Student: What are we starting from?

Tutor: The target is a YlxR family protein from Mycoplasmopsis phocirhinis: MTKIERSSLVKRKCIITNQILEISNLIRFDYDKKNNQICLDLDKKLKGRGAYLLLNEQTWQQVLKTKALNRTFRTNVNRETYINIQHQLEEAKCLKKIE

The binder is a nanobody: QVQLVESGGGSVQAGGSLRLSCAASGNTSRITALGWFRQAPGKEREGVAALNVFSRRTYYADSVKGRFTVSLDNAKNTVYLQMNSLKPEDTALYYCAARAGYYPVDGNPFGGYDYWGQGTQVTVSA

The predicted pose of the binder on its target:
């Protein structure tokens, strides 16, 4: 048997907790620098610069509080964009609705 | 794969009204914004009205504020553009567009649209 399981062998650092985890345990955000835009990359198929997060309610609040995507991607991500991403996470059932 | 089909275009005298419709189909679950753009002959395509699907916030070009209204029937994945008090300068090919997955980091409501309809003609005579 060949050892060619790409996703199970790849680890990344969580941008909030600094833990190094297999990417199957992380949520990926994709930054398309050419078009200066961001999305939630649930399938981990996009080719932009990635940021990885061990997602729970606490770590997401820290992303919002510290503007972690601004730091990670070295760009000014608008507050509305963070809120739109939050809604995507809620719609995907990755995050419970936040009041 | 998102398919967008516009309808409702036509000819009208200045001061009249038209309502455009755009039905979205296919993999619509990732649509984050729906918008209307227009292109007059010899001009660049411009944003007219946009709606953020999740927040329901609407955005308008200054030239149409107070005259045009964008709305969404989420159950039917159909976005509408109600155009009132039409002027000859509103004459253009009107496109429906969808943004899926990506958000502009600067929050530009007319940026980052991935899917486009074929357009519907609106002609406003004096």
């Amino acid at each position: 048997m060949t050892k060619i399981e790409r996703s199970s062998l790849v680890k990344r650092k969580c941008i909030i907790t600094n833990q190094i985890l297999e990417i199957s345990n992380l949520i990926r955000f994709d930054y398309d620098k050419k078009n200066n835009q961001i999305c939630l990359d649930l399938d981990k198929k996009l080719k932009g610069r990635g940021a990885y997060l061990l997602l729970n309610e606490q770590t997401w609040q820290q992303v919002l509080k510290t503007k972690a995507l601004n730091r990670t991607f070295r760009t000014n991500v608008n507050r509305e964009t963070y809120i739109n991403i939050q809604h995507q996470l809620e719609e995907a059932k990755c995050l419970k609705k936040i009041e | 794969q998102v398919q967008l089909v516009e309808s409702g275009g036509g000819s009208v005298q200045a001061g009249g009204s038209l309502r455009l419709s755009c039905a979205a189909s296919g993999n619509t679950s990732r649509i984050t914004a729906l918008g209307w753009f227009r292109q007059a002959p010899g001009k660049e395509r411009e944003g007219v009205a946009a709606l953020n699907v999740f927040s329901r916030r609407t955005y308008y070009a200054d030239s149409v504020k107070g005259r045009f209204t964008v709305s969404l029937d989420n159950a039917k994945n159909t976005v509408y553009l109600q155009m009132n008090s039409l002027k000859p300068e509103d004459t253009a090919l009107y496109y429906c567009a969808a943004r899926a997955g990506y958000y502009p980091v600067d929050g530009n409501p007319f940026g980052g649209y991935d899917y486009w309809g074929q357009g519907t003609q609106v002609t406003v005579s004096a």

Residues are numbered sequentially along each chain, not by an antibody scheme. All structures and binding effects here are predicted rather than measured.

Student: Where is the site?

Tutor: The binder's CDR2 faces a target helix carrying Glu80, Asn84 and His87. CDR3 touches that helix too, and lies along the target strand from Asn36 to Cys39, with binder Tyr102 reaching target Asp30.

Student: What does p.Arg57Tyr/p.Asp106Gly do?

Tutor: It is predicted to stabilize the complex and becomes the baseline. In CDR2, Arg57 only grazes target Glu80, whereas the tyrosine ring rests against it. Position 106 in CDR3 stays peripheral, and binder Tyr103 gains a hydrogen bond to target Gln88. Better packing may help, but neither change is isolated.

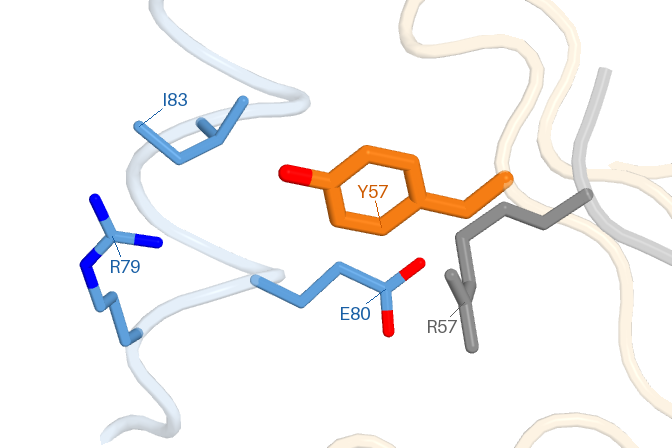
p.Arg57Tyr near target Arg79, Glu80 and Ile83, with the old side chain gray, the new orange and target residues blue. Only one of the repeated predictions is pictured each time, with dashes for its possible hydrogen bonds; the text counts only contacts that most of the models share.

Student: And p.Tyr57Phe/p.Tyr102Trp/p.Tyr103His?

Tutor: The prediction is strong destabilization, with no reliable pose. In the baseline, Tyr102 hydrogen-bonds to target Asp30 and Tyr103 to target Gln88, and both rings pack extensively. Differently shaped rings may not manage both jobs.

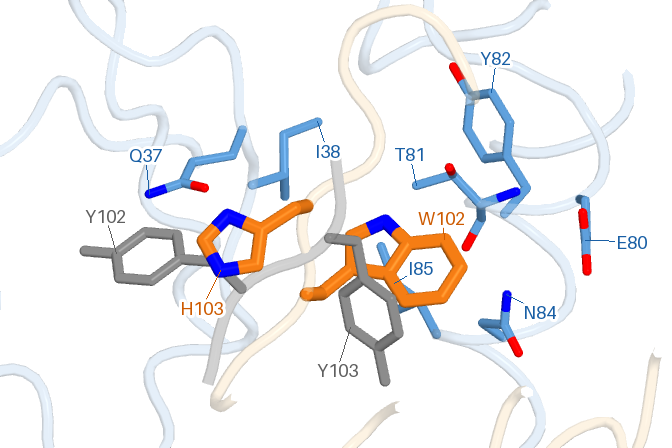
p.Tyr102Trp/p.Tyr103His laid onto the baseline pose near target Gln37, Ile38, Asn84 and Ile85.

Student: What about p.Tyr57Phe/p.Pro104Val?

Tutor: This pair is predicted to destabilize the complex greatly, leaving its arrangement uncertain. Pro104's backbone hydrogen-bonds to target Thr81, and its ring may hold CDR3 in shape. The hydroxyl lost at 57 could also matter.

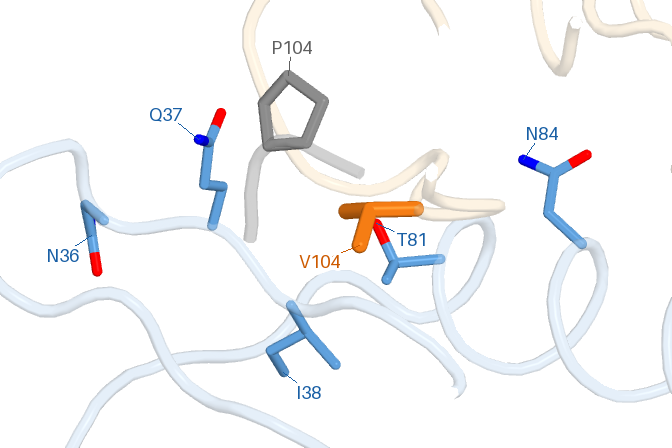
p.Pro104Val laid onto the baseline pose near target Asn36, Ile38 and Thr81.

Student: How does p.Ser55His/p.Tyr102Met/p.Pro104Leu fare?

Tutor: It is predicted to be strongly destabilizing, with no dependable pose. It removes the CDR2 serine that hydrogen-bonds to target Asn84, the tyrosine that reaches target Asp30 and the rigid proline. Any of these could be responsible.

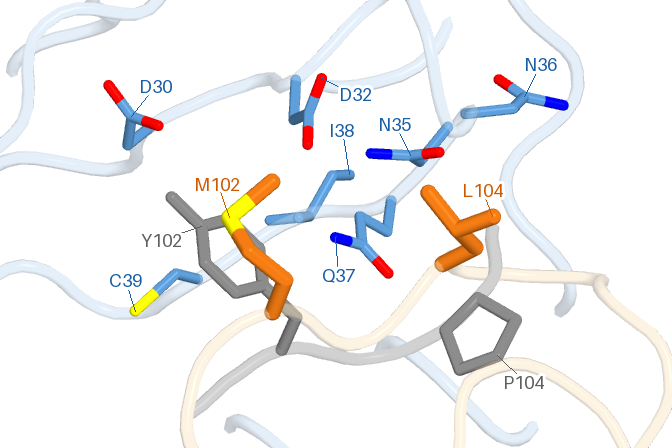
p.Tyr102Met/p.Pro104Leu laid onto the baseline pose near target Asp30, Gln37 and Ile38.

Student: And p.Asn52Tyr/p.Gly101Leu?

Tutor: Together they are predicted to stabilize the complex, and both carry forward. Tyr52 in CDR2 packs against target Asn84, as asparagine did. Leu101 in CDR3, like glycine, only brushes target Ile38, Cys39 and Leu40. These similar contacts do not explain the gain.

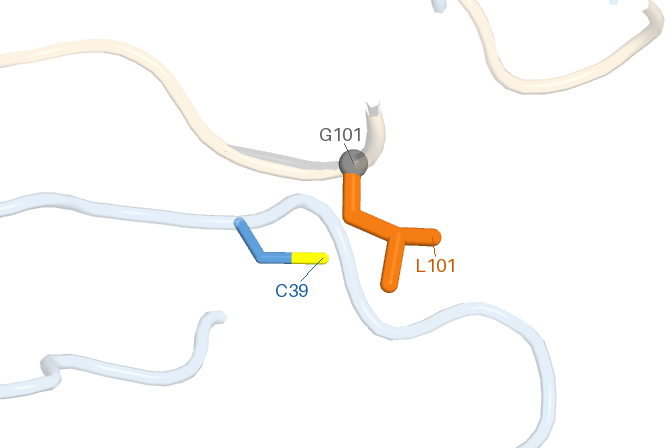
p.Gly101Leu beside target Cys39.

Student: What happens with p.Gly106Asp?

Tutor: Restoring aspartate is predicted to stabilize the complex, giving a new baseline. Glycine skims target Asn76 and Asn78, and aspartate only Asn78, so any benefit may lie in loop shape or charge. The earlier glycine may have been a passenger.

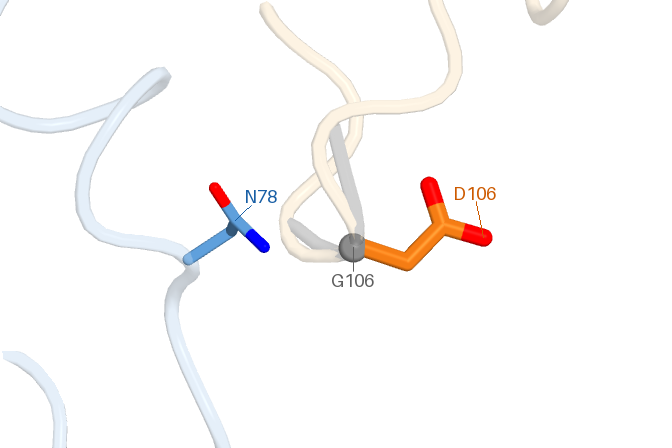
p.Gly106Asp beside target Asn78.

Student: What about p.Arg30Asn/p.Tyr57Arg/p.Val105Ala?

Tutor: This variant is predicted to stabilize the complex and becomes the baseline. Binder position 30, in CDR1, loses a salt bridge to target Asp43. However, Tyr57 had little contact by now, while Arg57 pairs its positive charge with target Glu80 and packs against Ile83.

In CDR3, Ala105 gives up valine's packing against target Gln37, Ile38 and Val77, keeps the backbone bonds to Asn36 and Asn78, and adds one to Thr81. Binder Tyr59 also gains a hydrogen bond to target Asn84. The credit cannot be divided.

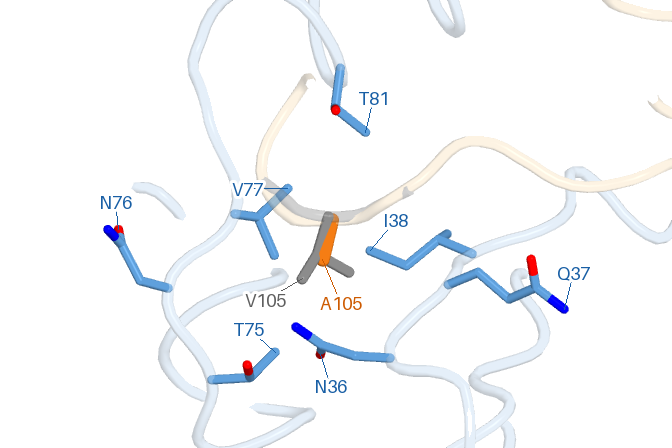
p.Val105Ala near target Asn36, Ile38, Val77 and Thr81.

Student: And p.Asp106Ala?

Tutor: Alanine is predicted to destabilize the complex, so aspartate stays. Both have only glancing contact with target Asn76 and Asn78, but binder Tyr59 loses its bond to target Asn84, suggesting an indirect effect.

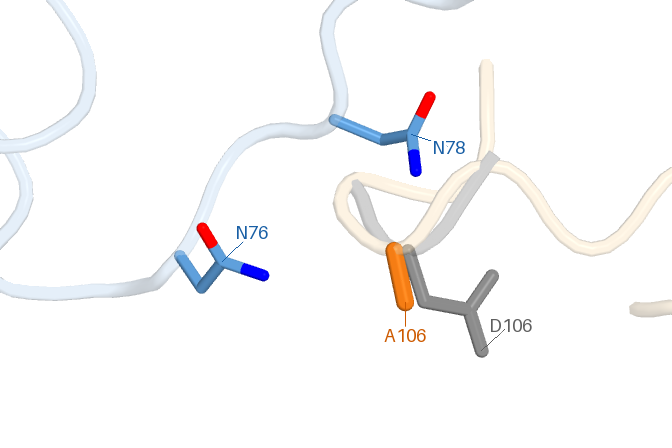
p.Asp106Ala near target Asn76 and Asn78.

Student: How about p.Leu101Gln/p.Tyr103Phe/p.Asp106Tyr?

Tutor: A large destabilization is predicted, and no pose is trustworthy. Leu101, which now packs against target Cys39, turns polar. Position 103 loses the hydroxyl available to target Gln88, and 106 becomes bulky. Each is a plausible cause.

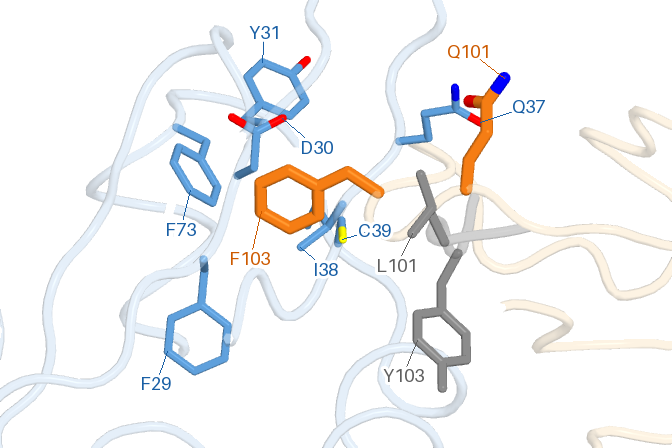
p.Leu101Gln/p.Tyr103Phe laid onto the baseline pose near target Asp30, Ile38 and Cys39.

Student: What does p.Tyr59Trp/p.Tyr102Arg do?

Tutor: It is predicted to destabilize the complex sharply. In CDR2, Trp59 packs against target Glu80 but loses tyrosine's hydrogen bonds to Glu80 and Asn84. Arg102 might seem suited to target Asp30 and Asp32, yet engages only Gln37, giving up the ring's broad packing.

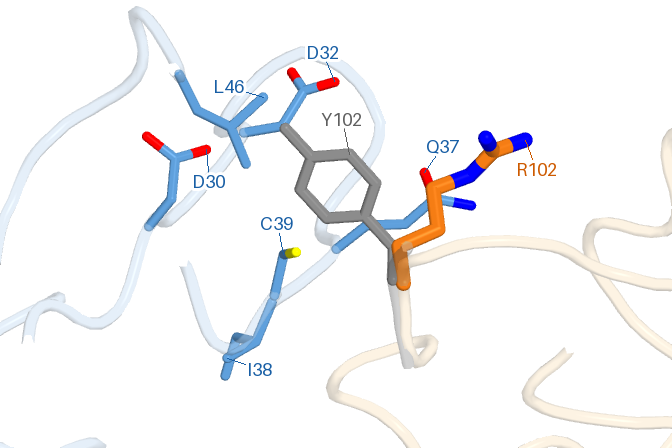
p.Tyr102Arg near target Asp30, Asp32, Gln37 and Cys39.

Student: And p.Tyr103Glu/p.Ala105Val?

Tutor: Strong destabilization is predicted. Glu103 keeps the bonds to target Ile38 and Gln88 but loses the ring's packing against Asn84, Ile85 and Gln88. Binder Ser55 and Tyr59 also release target Asn84. Valine regains its old contacts and was present in earlier baselines, so glutamate is the likelier cause.

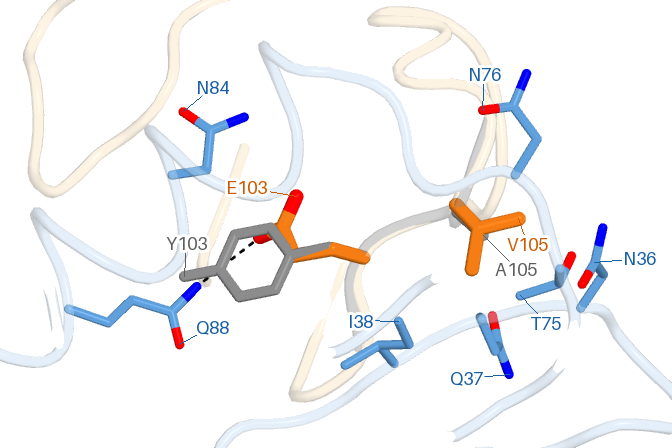
p.Tyr103Glu/p.Ala105Val near target Asn36, Ile38, Asn84 and Gln88.

Student: What about p.Asp106Tyr alone?

Tutor: By itself it is predicted to destabilize the complex severely, with no credible pose. Aspartate hardly meets target Asn76 and Asn78, so contacts explain little, though a large ring may disturb the loop. This change could also account for the earlier triple containing it.

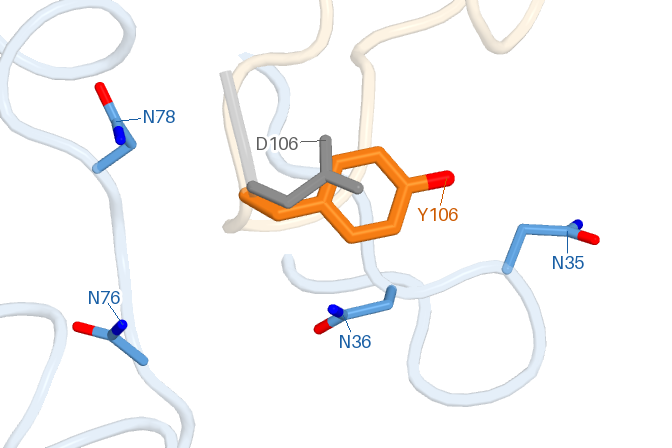
p.Asp106Tyr laid onto the baseline pose near target Asn36, Asn76 and Asn78.

Student: And p.Arg57Leu/p.Tyr102Thr/p.Ala105Asn?

Tutor: The complex is predicted to be far less stable, its pose unresolved. Leucine cannot form a salt bridge with target Glu80, threonine is probably too short to reach target Asp30, and asparagine may disturb the backbone bonding at 105.

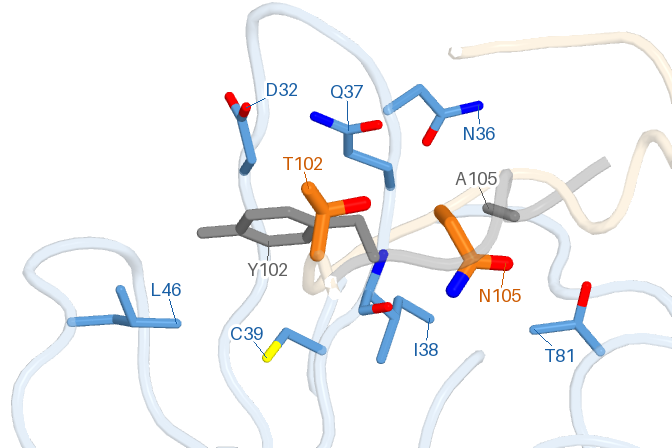
p.Tyr102Thr/p.Ala105Asn laid onto the baseline pose near target Asn36, Gln37, Ile38 and Thr81.

Student: How does p.Tyr59Phe/p.Tyr102Phe fare?

Tutor: Removing the two hydroxyls is predicted to destabilize the complex greatly. Both rings still pack, but 59 loses its hydrogen bonds to target Glu80 and Asn84, and 102 its bond to target Asp30. At least one hydroxyl therefore seems important.

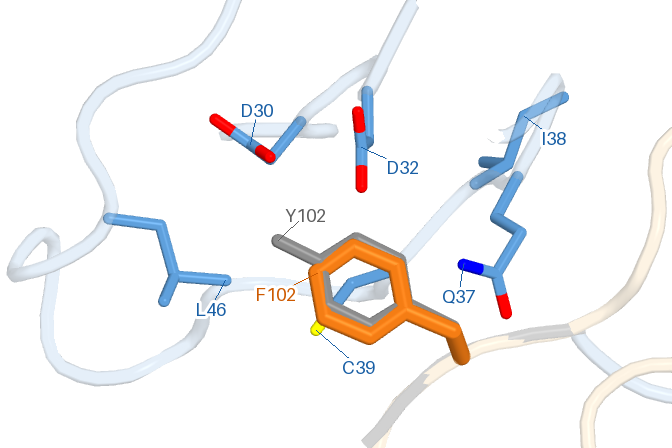
p.Tyr102Phe near target Asp30, Gln37, Ile38 and Leu46.

Student: What about p.Phe54Tyr/p.Tyr102His/p.Tyr103Leu?

Tutor: This combination is predicted to be heavily destabilizing. In CDR2, position 54 shifts from target Gln88 and Glu91 to His87. His102 retains only target Gln37, and Leu103 keeps its backbone bond and some packing but loses target Gln88. New contacts from binder Thr32 apparently do not compensate.

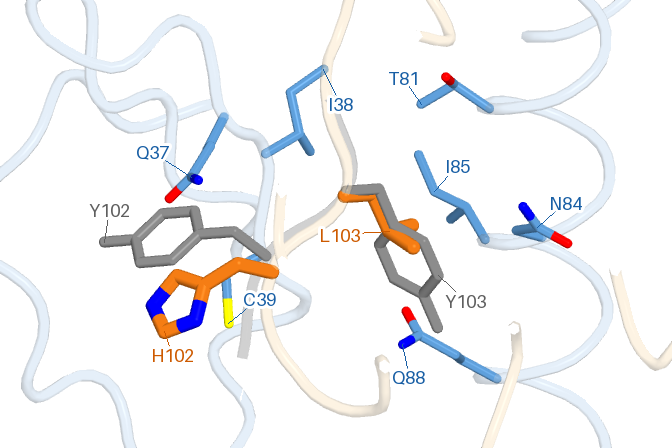
p.Tyr102His/p.Tyr103Leu near target Gln37, Ile38, Asn84 and Gln88.

Student: And p.Ser55Phe?

Tutor: This single change is predicted to destabilize the complex strongly. Serine hydrogen-bonds to target Asn84 and touches His87. Phenylalanine packs against both and Ile83 but cannot make that bond. Binder Arg57 loses target Ile83 and binder Tyr59 its Asn84 bond, suggesting that the ring crowds its neighbours.

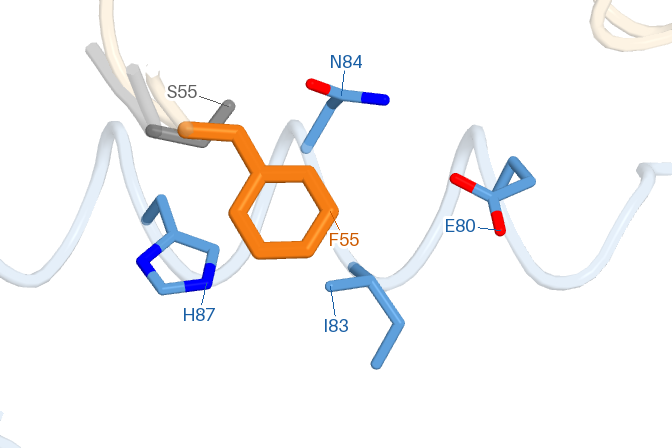
p.Ser55Phe near target Ile83, Asn84 and His87.

Student: What does p.Gly107Leu do?

Tutor: A large loss of stability is predicted. This CDR3 glycine scarcely touches target Asn78 and Thr81, while leucine packs against Asn78 and Glu80. Again binder Arg57 loses target Ile83 and binder Tyr59 its Asn84 bond, so the added bulk may unseat CDR2.

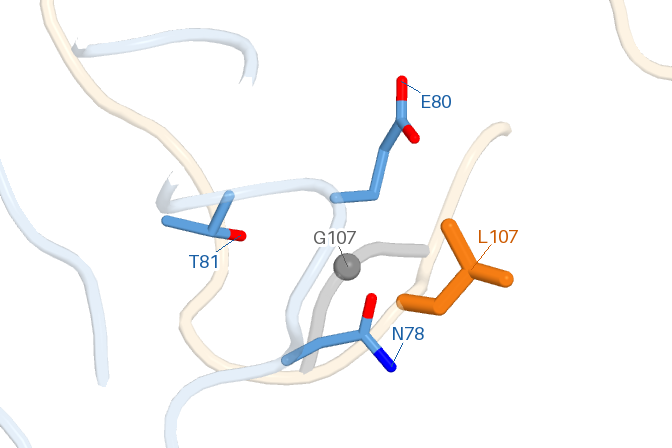
p.Gly107Leu near target Asn78, Glu80 and Thr81.

Student: And p.Tyr52Ile/p.Tyr102Ile/p.Asp106Tyr?

Tutor: It is predicted to destabilize the complex greatly, without a convincing pose. It removes the ring against target Asn84 and the tyrosine bonded to target Asp30. Since Tyr106 is damaging alone, we learn little about either isoleucine.

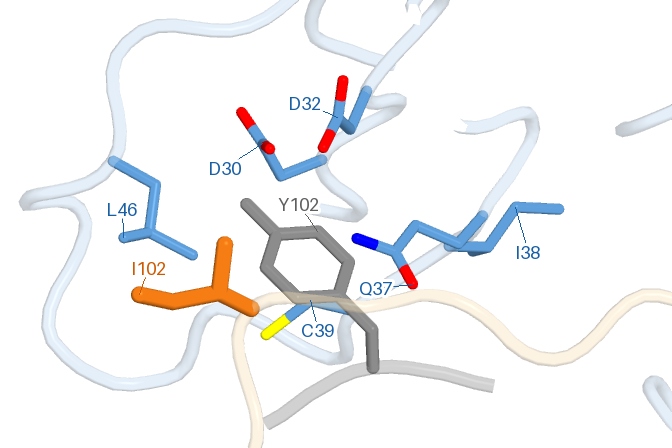
p.Tyr102Ile laid onto the baseline pose near target Asp30, Gln37, Ile38 and Cys39.

Student: Which design is best overall?

Tutor: The one carrying p.Arg30Asn/p.Asn52Tyr/p.Gly101Leu/p.Val105Ala relative to the start, with 57 and 106 back to their original residues. Its complex is predicted to be far more stable than the starting one, and its interface is modelled with confidence.

Its sequence is: QVQLVESGGGSVQAGGSLRLSCAASGNTSNITALGWFRQAPGKEREGVAALYVFSRRTYYADSVKGRFTVSLDNAKNTVYLQMNSLKPEDTALYYCAARALYYPADGNPFGGYDYWGQGTQVTVSA

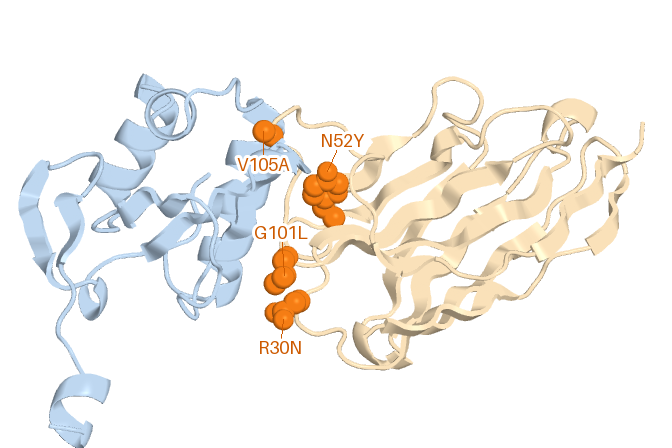
The whole final complex, with the target pale blue, the binder pale orange and side chains differing from the start as orange spheres.

Student: So what does this target want from a binder?

Tutor: The predictions favor a CDR3 whose backbone pairs with target Ile38, Asn36 and Asn78, through binder positions 103 and 105. They favor tyrosines that both pack and hydrogen-bond: Tyr102 toward target Asp30 and Tyr103 toward target Gln88. Rigid Pro104 and small Ala105 follow, with Leu101 against target Cys39, though none of these five positions is varied alone.

Along the target helix, they favor a small polar Ser55 at Asn84, Tyr59 bonding to Glu80 and Asn84, and a positive Arg57 opposite Glu80, flanked by aromatic Tyr52 and Phe54. They also favor keeping the binder's Asp106 and Gly107 despite their sparse contacts.

They argue against large side chains at 55, 106 and 107, and against trading the tyrosines' hydrogen bonds for packing alone.